# An antibody Fv against the toxin CcdB

The surface of CcdB that this antibody Fv covers is mostly one long loop, with some neighbouring strand residues. It offers a lysine, a glutamine, exposed backbone, and nonpolar patches of proline, alanine and leucine.

Target sequence: MARFDVFLGSGNAPYLLDVQANELSDLNTRVVVPLIPVSEAPKPAQALNPIFKVDGAQCVMVTQYLAAIPAKTLKKATCSLADRRDEITAALDLLFFGF

Starting Fv: VH: EVKLEESGGGLVQPGGSMKLSCAASGFTFSDFYMNWVRQSPEKGLEWVAEILDKYYEYAIYYAESVKERFTILRDDSKSSVYLQMNSLRAEDTGIYYCSRLRLTISRGFYFIMDVWGAGTTVTVSS VL: DIQMTQSPTSLSASVGETVTITCRTSENVYSSLTWYQQKQGKSPQVLVYNAKNLADGVPSRFSGSGSGTQYSLKINSLQPEDFGTYYCQHLYGFPSTFGGGTKLEIK

Computed backbone of the complex, before any changes:
């Protein structure tokens, strides 16, 4: 598994985006952000909540819902959003630093 | 001057249809989420519908009371938002306002309905 | 849906008095709460956004406070032009629910 890999989730968060640094892959947890279809997501704000197409559906990165989960719950990645890393890191920076 | 101007209200029979328009000026309309809010003496202010911007593919949200009867639309080239109302009922009677939703980040990360139109009156009566 | 309970429903006060209107929410709205003033025959006007930030051009005798599920609008030294109806609204999610309103009458 690698940073910016997308995994299947469950319930209200059908996808989970891995945002943890690859250098920290030995930890037993990973920090993930849910990717939620636009129709079900909280009211999004552009810089905080970028949109990505995942398996043909438009999903919102709900950055403020990030969580640590057990690494063993992450199975095979369905795709990677590494080509959109600048948008993902900008959203995380906004969450943590306010700019 | 930032301005919103509603039109298209009037008298309509129950079960009828009506289309409201809201023309915007003085700001970059395509950058904002747009809302319809209605007001009646019995229920006060009631949020009706919201349509997001192009970035979110114009995602649409409705109040449960109007879902499947009302359609919100926007045309960014005309700086306008519309409310198509079908299967009208007496409880839909009221003043209908359009409002823009602005994101402010100067003191945090917040939404504000900062500009409202003067409203257009819809009366559903036999 | 987040329920908004606004109190009192109506209020009568004299010029120069201080009044407080409250808004209780059924769930945390994280200070995403707006206070409006509506005068007879006009659209609502924003007084306070984000629970405590005064909108431009609003007199400093208005102030907002609160967090979580309890919010208040305070009007110091009432003036005749403060007569009207006051509403709270959350903008945390969908639907963006309004309170039932408080009609303020000047004695």
């Amino acid at each position: 598994m690698a940073r910016f890999d997308v995994f299947l989730g469950s319930g209200n968060a059908p996808y989970l985006l891995d945002v943890q640094a690859n250098e920290l892959s030995d930890l037993n947890t990973r920090v993930v952000v849910p990717l939620i279809p636009v129709s079900e997501a909280p009211k999004p704000a552009q810089a905080l909540n970028p949109i990505f197409k995942v398996d043909g559906a438009q999903c919102v990165m709900v950055t403020q819902y990030l969580a640590a989960i057990p690494a063993k719950t992450l199975k095979k990645a369905t795709c990677s959003l590494a080509d959109r890393r600048d948008e993902i890191t900008a959203a995380l920076d906004l969450l943590f630093f306010g700019f | 001057e930032v301005k919103l101007e509603e039109s298209g209200g009037g008298l309509v029979q129950p079960g009828g249809s009506m289309k409201l328009s809201c023309a915007a000026s003085g700001f970059t309309f395509s950058d904002f989420y747009m809302n319809w809010v209605r007001q009646s003496p019995e229920k006060g202010l009631e949020w009706v519908a919201e349509i997001l911007d192009k970035y979110y593919e114009y995602a649409i949200y409705y109040a449960e009371s109007v879902k499947e009867r009302f359609t919100i639309l926007r045309d960014d080239s005309k700086s306008s938002v519309y409310l198509q109302m079908n299967s009208l009922r007496a409880e839909d009677t009221g003043i209908y306002y359009c409002s823009r939703l602005r994101l402010t980040i100067s003191r945090g990360f917040y939404f504000i309905m900062d500009v409202w139109g003067a409203g257009t009156t819809v009366t559903v009566s036999s | 849906d987040i329920q908004m309970t606004q109190s009192p429903t109506s209020l009568s006060a004299s010029v120069g008095e201080t009044v407080t209107i409250t808004c209780r929410t059924s769930e945390n709205v994280y200070s995403s709460l707006t206070w409006y003033q509506q005068k007879q025959g006009k659209s609502p006007q924003v007084l306070v956004y984000n629970a405590k930030n005064l909108a431009d051009g609003v007199p400093s005798r208005f102030s907002g406070s609160g967090s979580g599920t309890q919010y208040s609008l305070k009007i110091n030294s009432l003036q005749p032009e403060d007569f009207g109806t006051y509403y709270c609204q959350h903008l945390y999610g969908f639907p963006s629910t309004f309170g039932g309103g408080t009609k303020l009458e000047i004695k």

Numbering runs sequentially along each chain. Binder residues are labelled heavy or light, and all others belong to CcdB. At the start, target K43 forms a salt bridge with heavy E50 and lies against heavy L101, heavy F111 and light F94. CDR-H2 covers the stretch from P44 to I51, while CDR-H3 reaches A45 and L48. All structures and effects on binding here are computed, not measured. Each trial is compared with the reference, the best design so far.

## Trial 1: heavy Y55->L/Y56->D

Replacing these CDR-H2 tyrosines with leucine and aspartate is predicted to be very harmful. In the reference, their rings cover P44, Q46, P50 and I51, and heavy Y56 hydrogen-bonds to the backbone of A45, Q46 and N49. The variant cannot be placed reliably, perhaps because shorter side chains cannot span that surface.

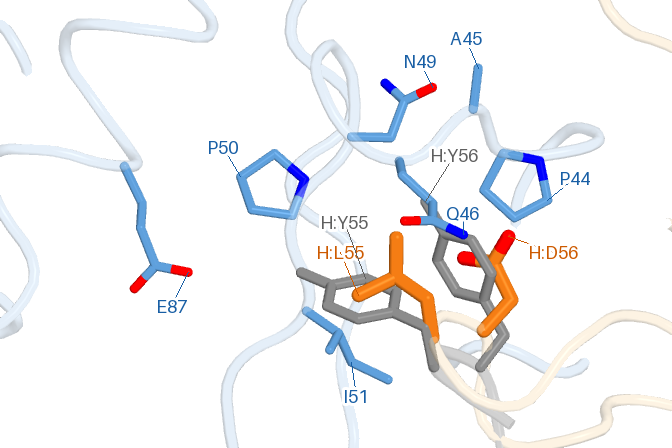
Heavy Y55->L/Y56->D laid onto the reference pose, with old side chains gray, new ones orange, and target residues including Q46, P50 and I51 blue. Throughout, dashed lines are the polar contacts of just the one model drawn; the text goes by what most predictions agree on, which may be fewer bonds.

## Trial 2: heavy L52->K / light F94->H

This pair of mutations ranks far worse. Heavy L52 in CDR-H2 normally rests on P44, and light F94 in CDR-L3 on K43. No dependable pose emerges, but losing nonpolar cover while adding positive charge near a lysine is a plausible cause.

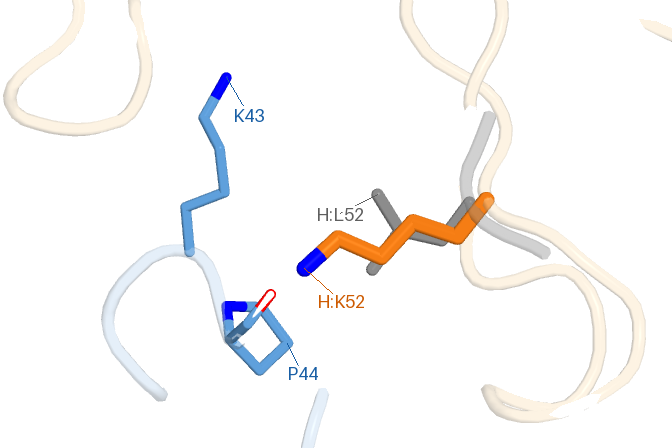
Heavy L52->K overlaid on the reference pose beside target K43 and P44.

## Trial 3: heavy Y55->L/Y56->I / light F94->E

With these aromatic residues replaced, predicted binding is greatly reduced. Glutamate could in principle pair with K43, but the complex is too uncertain to tell. Leucine and isoleucine, though hydrophobic, offer the loop neither tyrosine's flat face nor its hydroxyl.

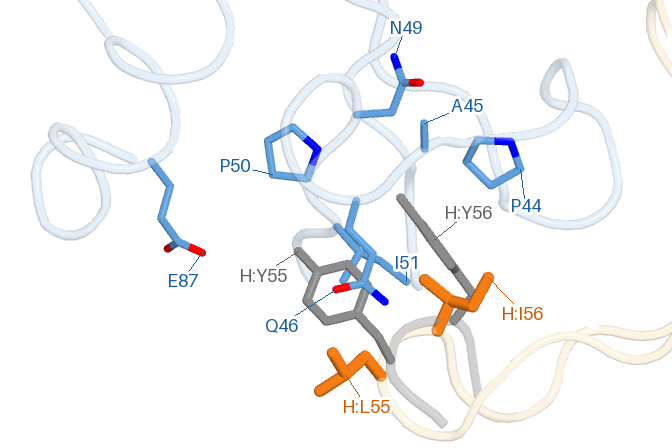
Heavy Y55->L/Y56->I superposed on the reference pose near target P44, Q46, P50 and I51.

## Trial 4: heavy D53->N/I105->L

These conservative mutations are predicted to be helpful, and both enter the reference. In CDR-H2, heavy D53 only grazes Q46, whereas asparagine hydrogen-bonds to it. Heavy position 105, in CDR-H3, has no persistent contact before or after. The amide, which can both donate and accept hydrogen bonds, is the likelier contributor, though it is not tested alone.

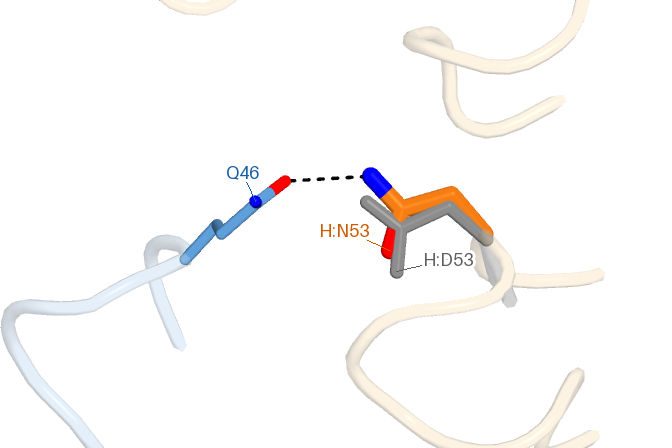
Heavy D53->N beside target Q46, with the old binder laid onto the new pose.

## Trial 5: heavy L103->D

Aspartate at this CDR-H3 position ranks better and is carried forward. It gives up leucine's contact with A45 without finding a steady partner. Elsewhere, heavy L52 gains contact with P44, and heavy Y55 shifts from A47 to P50 and bonds to the I51 backbone. Heavy Y33 loses a bond to the Q46 backbone, and heavy Y56 its packing against A45. The benefit may therefore be indirect, through a reseating of CDR-H2.

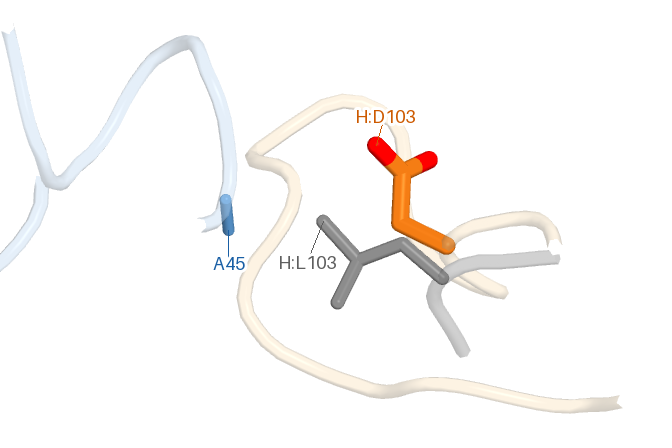
Heavy L103->D next to target A45.

## Trial 6: heavy K54->E/Y110->G/I112->L

Predicted binding is improved by this combination, which becomes the reference. None of these CDR-H2 and CDR-H3 positions holds a lasting target contact in either form. Around them, heavy Y33 gains packing with K43 and heavy L105 with A45, while hydrogen bonds from heavy Y56 to the A45 backbone and light Y92 to Y65 disappear. These exchanges do not clearly explain the gain.

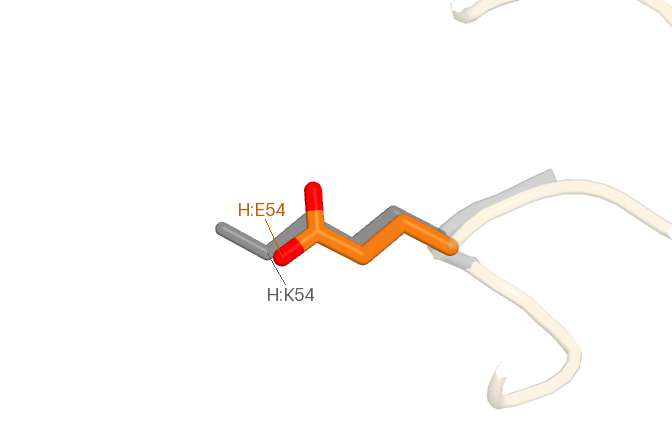
Heavy K54->E, with no target residue near enough to draw.

## Trial 7: heavy F111->R / light Y92->R

Arginine at both CDR3 sites is expected to hurt badly. Heavy F111 lies across K43, P44 and A45, while light Y92 merely brushes Y65. The variant has no trustworthy pose, but trading a ring for a positive charge beside K43 is the natural suspect.

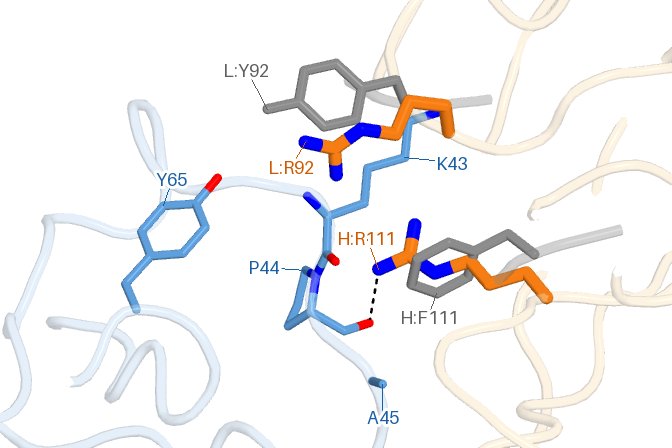
Heavy F111->R and light Y92->R with target K43, P44, A45 and Y65.

## Trial 8: heavy A59->W/F109->Q

Together, these mutations rank worse. Tryptophan keeps the CDR-H2 alanine's contact with V38 and adds S39. In CDR-H3, glutamine abandons the phenylalanine's packing against L48 and scarcely reaches Q64. That hydrophobic loss may outweigh anything the tryptophan adds.

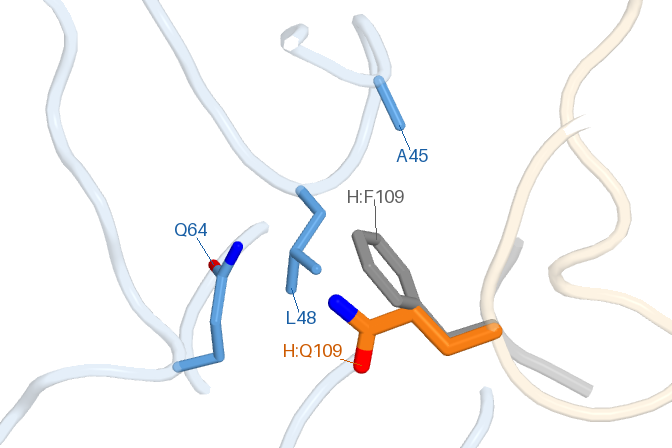
Heavy F109->Q near target A45, L48 and Q64.

## Trial 9: heavy Y55->W/Y56->V

Tryptophan and valine in place of the tyrosines sharply reduce predicted binding. Heavy W55 retains only Q46, and heavy V56 only I51. The tyrosines' hydrogen bonds to the target backbone vanish, as does the bond from heavy N53 to Q46, suggesting that nonpolar bulk alone is insufficient here.

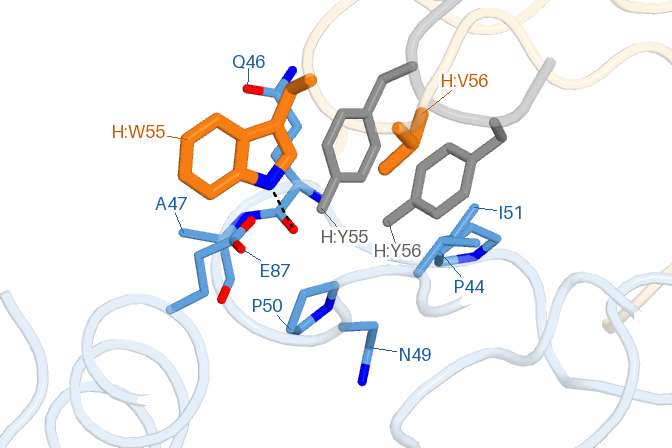
Heavy Y55->W/Y56->V among target residues including P44, Q46, N49 and I51.

## Trial 10: heavy E57->G/G110->Y/L112->G

This set is predicted to be harmful. Removing the CDR-H2 glutamate costs its hydrogen bond to Q58, and heavy position 112 remains uninvolved. The restored heavy Y110 meets K43 and bonds to the P44 backbone, and other hydrogen bonds appear to K43, A45 and Y65. However, heavy Y33 leaves K43, heavy N53 loses its Q46 bond, and heavy F109 leaves L48. The new contacts apparently fail to compensate, and the added glycines may loosen the loops.

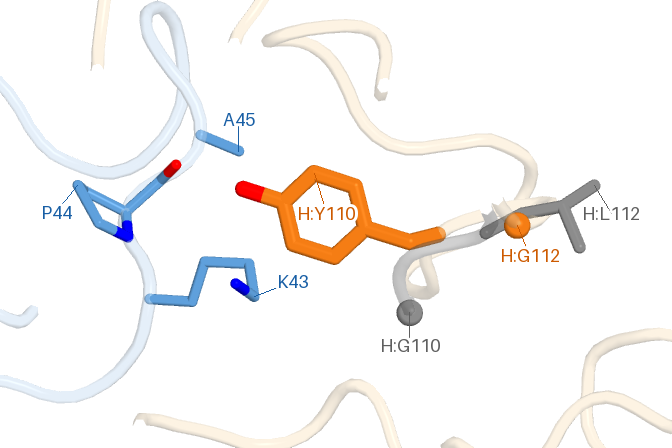
Heavy G110->Y/L112->G with target K43, P44 and A45.

## Trial 11: heavy Y55->I

Isoleucine here is expected to hurt. It still touches Q46 but loses P50, I51 and the bond to the I51 backbone. Heavy N53 also loses its Q46 bond, and heavy L101 its contact with K43. A short, branched side chain seems unable to match tyrosine's reach.

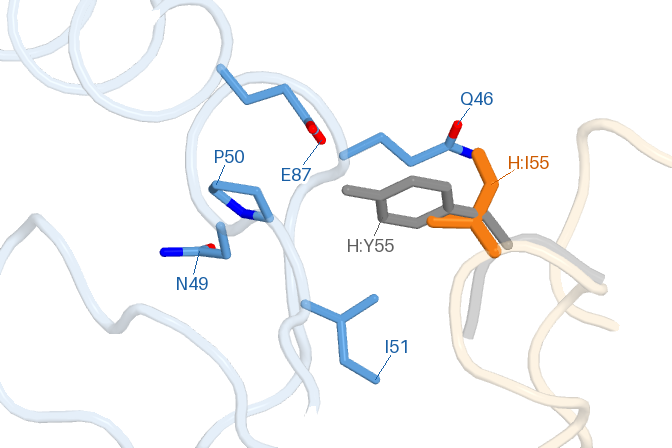
Heavy Y55->I facing target Q46, N49, P50 and I51.

## Trial 12: heavy F109->P/F111->Y / light F94->Q

Exchanging these phenylalanines ranks far worse. Proline loses L48, and glutamine keeps only a glancing contact with K43. Heavy Y111 stays on K43 and P44 and bonds to the K43 backbone, but drops A45. Diminished nonpolar packing probably matters, although no single mutation can be blamed.

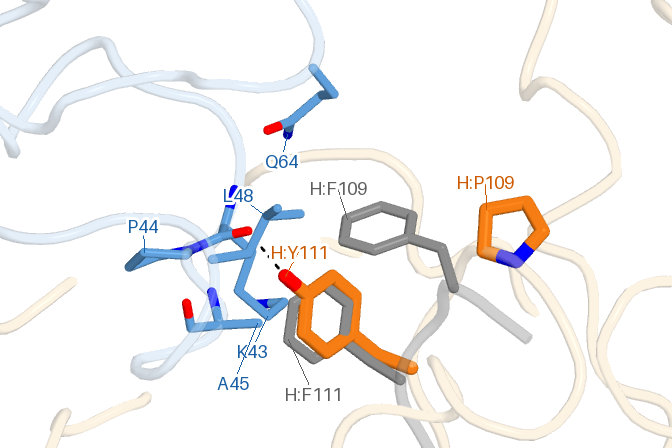
Heavy F109->P/F111->Y with target K43, P44, A45, L48 and Q64.

## Trial 13: heavy Y55->W

Tryptophan on its own is predicted to be very harmful. It lies against Q46, N49 and P50, but forfeits both packing and hydrogen bonding with I51. Since isoleucine also loses I51, the site appears to favor tyrosine's particular shape and hydroxyl.

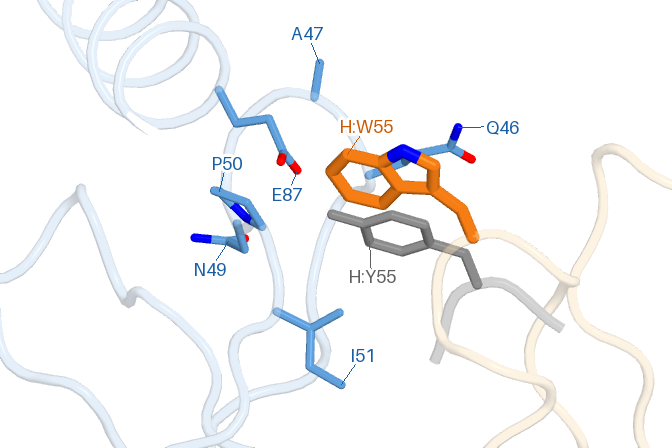
Heavy Y55->W beside target Q46, N49, P50 and I51.

## Trial 14: heavy F111->S

Predicted binding falls steeply with serine here. Where phenylalanine covers K43, P44 and A45, the small polar side chain hardly reaches K43. This single mutation supports an important packing role for the ring.

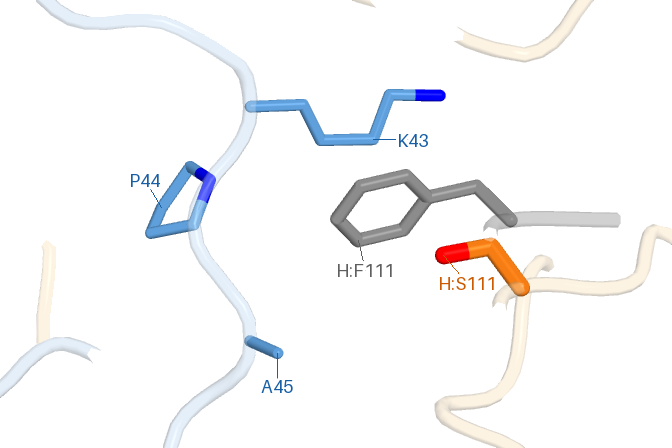
Heavy F111->S opposite target K43, P44 and A45.

## Trial 15: heavy N53->D/D103->I

This double mutation is expected to hurt greatly. Reverting to aspartate removes the hydrogen bond to Q46. Heavy D103 touches A45 in the current reference, and isoleucine does too, but heavy L105 and heavy F111 lose that residue as heavy F109 gains it. Either the missing bond or the rearranged CDR-H3 could be responsible.

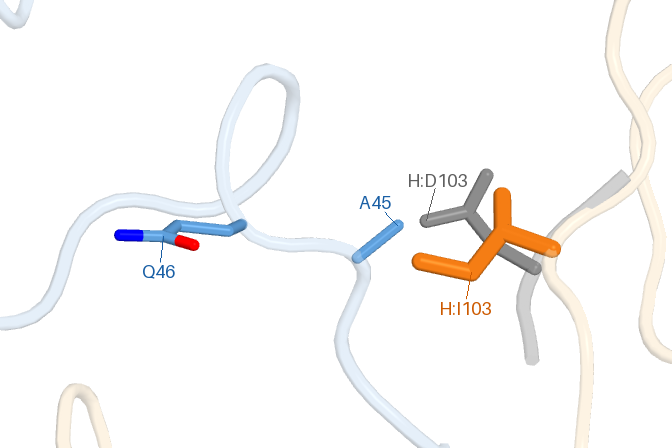
Heavy D103->I near target A45 and Q46.

## Trial 16: heavy D103->I/S106->E

These CDR-H3 mutations rank far worse. Glutamate loses the serine's faint contact with F99. Isoleucine keeps A45, where heavy F109 again replaces heavy L105. Heavy Y33 shifts its packing from K43 to P44, and heavy Y56 regains its bond to the A45 backbone. The recurrence points toward isoleucine disturbing the loop, though it is never tested alone.

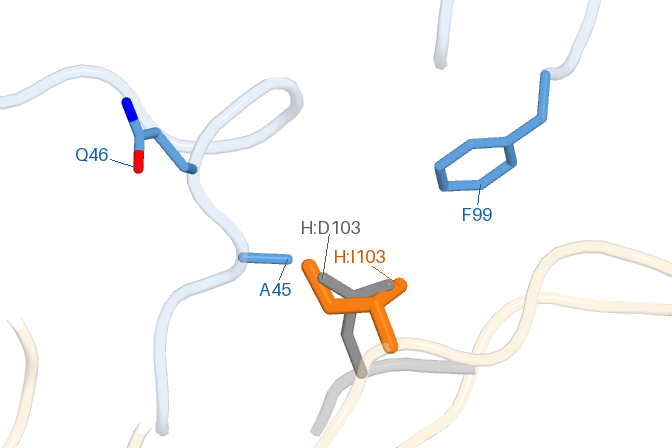
Heavy D103->I with target A45, Q46 and F99.

## The final design

The best design is that of trial 6, carrying heavy D53->N/K54->E/L103->D/I105->L/Y110->G/I112->L and an unchanged light chain. It ranks far better than the start, and its interface is predicted with confidence.

Final Fv: VH: EVKLEESGGGLVQPGGSMKLSCAASGFTFSDFYMNWVRQSPEKGLEWVAEILNEYYEYAIYYAESVKERFTILRDDSKSSVYLQMNSLRAEDTGIYYCSRLRDTLSRGFGFLMDVWGAGTTVTVSS VL: DIQMTQSPTSLSASVGETVTITCRTSENVYSSLTWYQQKQGKSPQVLVYNAKNLADGVPSRFSGSGSGTQYSLKINSLQPEDFGTYYCQHLYGFPSTFGGGTKLEIK

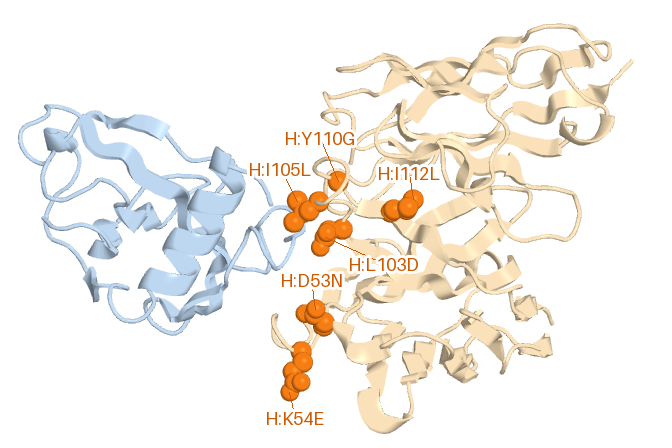
The whole final complex, with CcdB pale blue, the binder pale orange, and side chains that differ from the start as orange spheres.

## What CcdB wants from a binder

The predictions favor tyrosines at heavy 55 and 56, which cover the P44 to I51 stretch and hydrogen-bond to its backbone. Asparagine at heavy 53 for Q46 and glutamate at heavy 57 for Q58 also look useful, on the evidence of combined mutations.

Around K43, the favored design keeps the heavy E50 salt bridge within nonpolar packing. Phenylalanine at heavy 111 has the clearest support, with less direct evidence for light F94 and for heavy F109 against L48. At heavy 103, aspartate is preferred to leucine and probably to isoleucine.

The predictions argue against swapping the tyrosines for aliphatic residues or tryptophan, making the phenylalanine sites small or polar, and, more tentatively, placing positive charge near K43.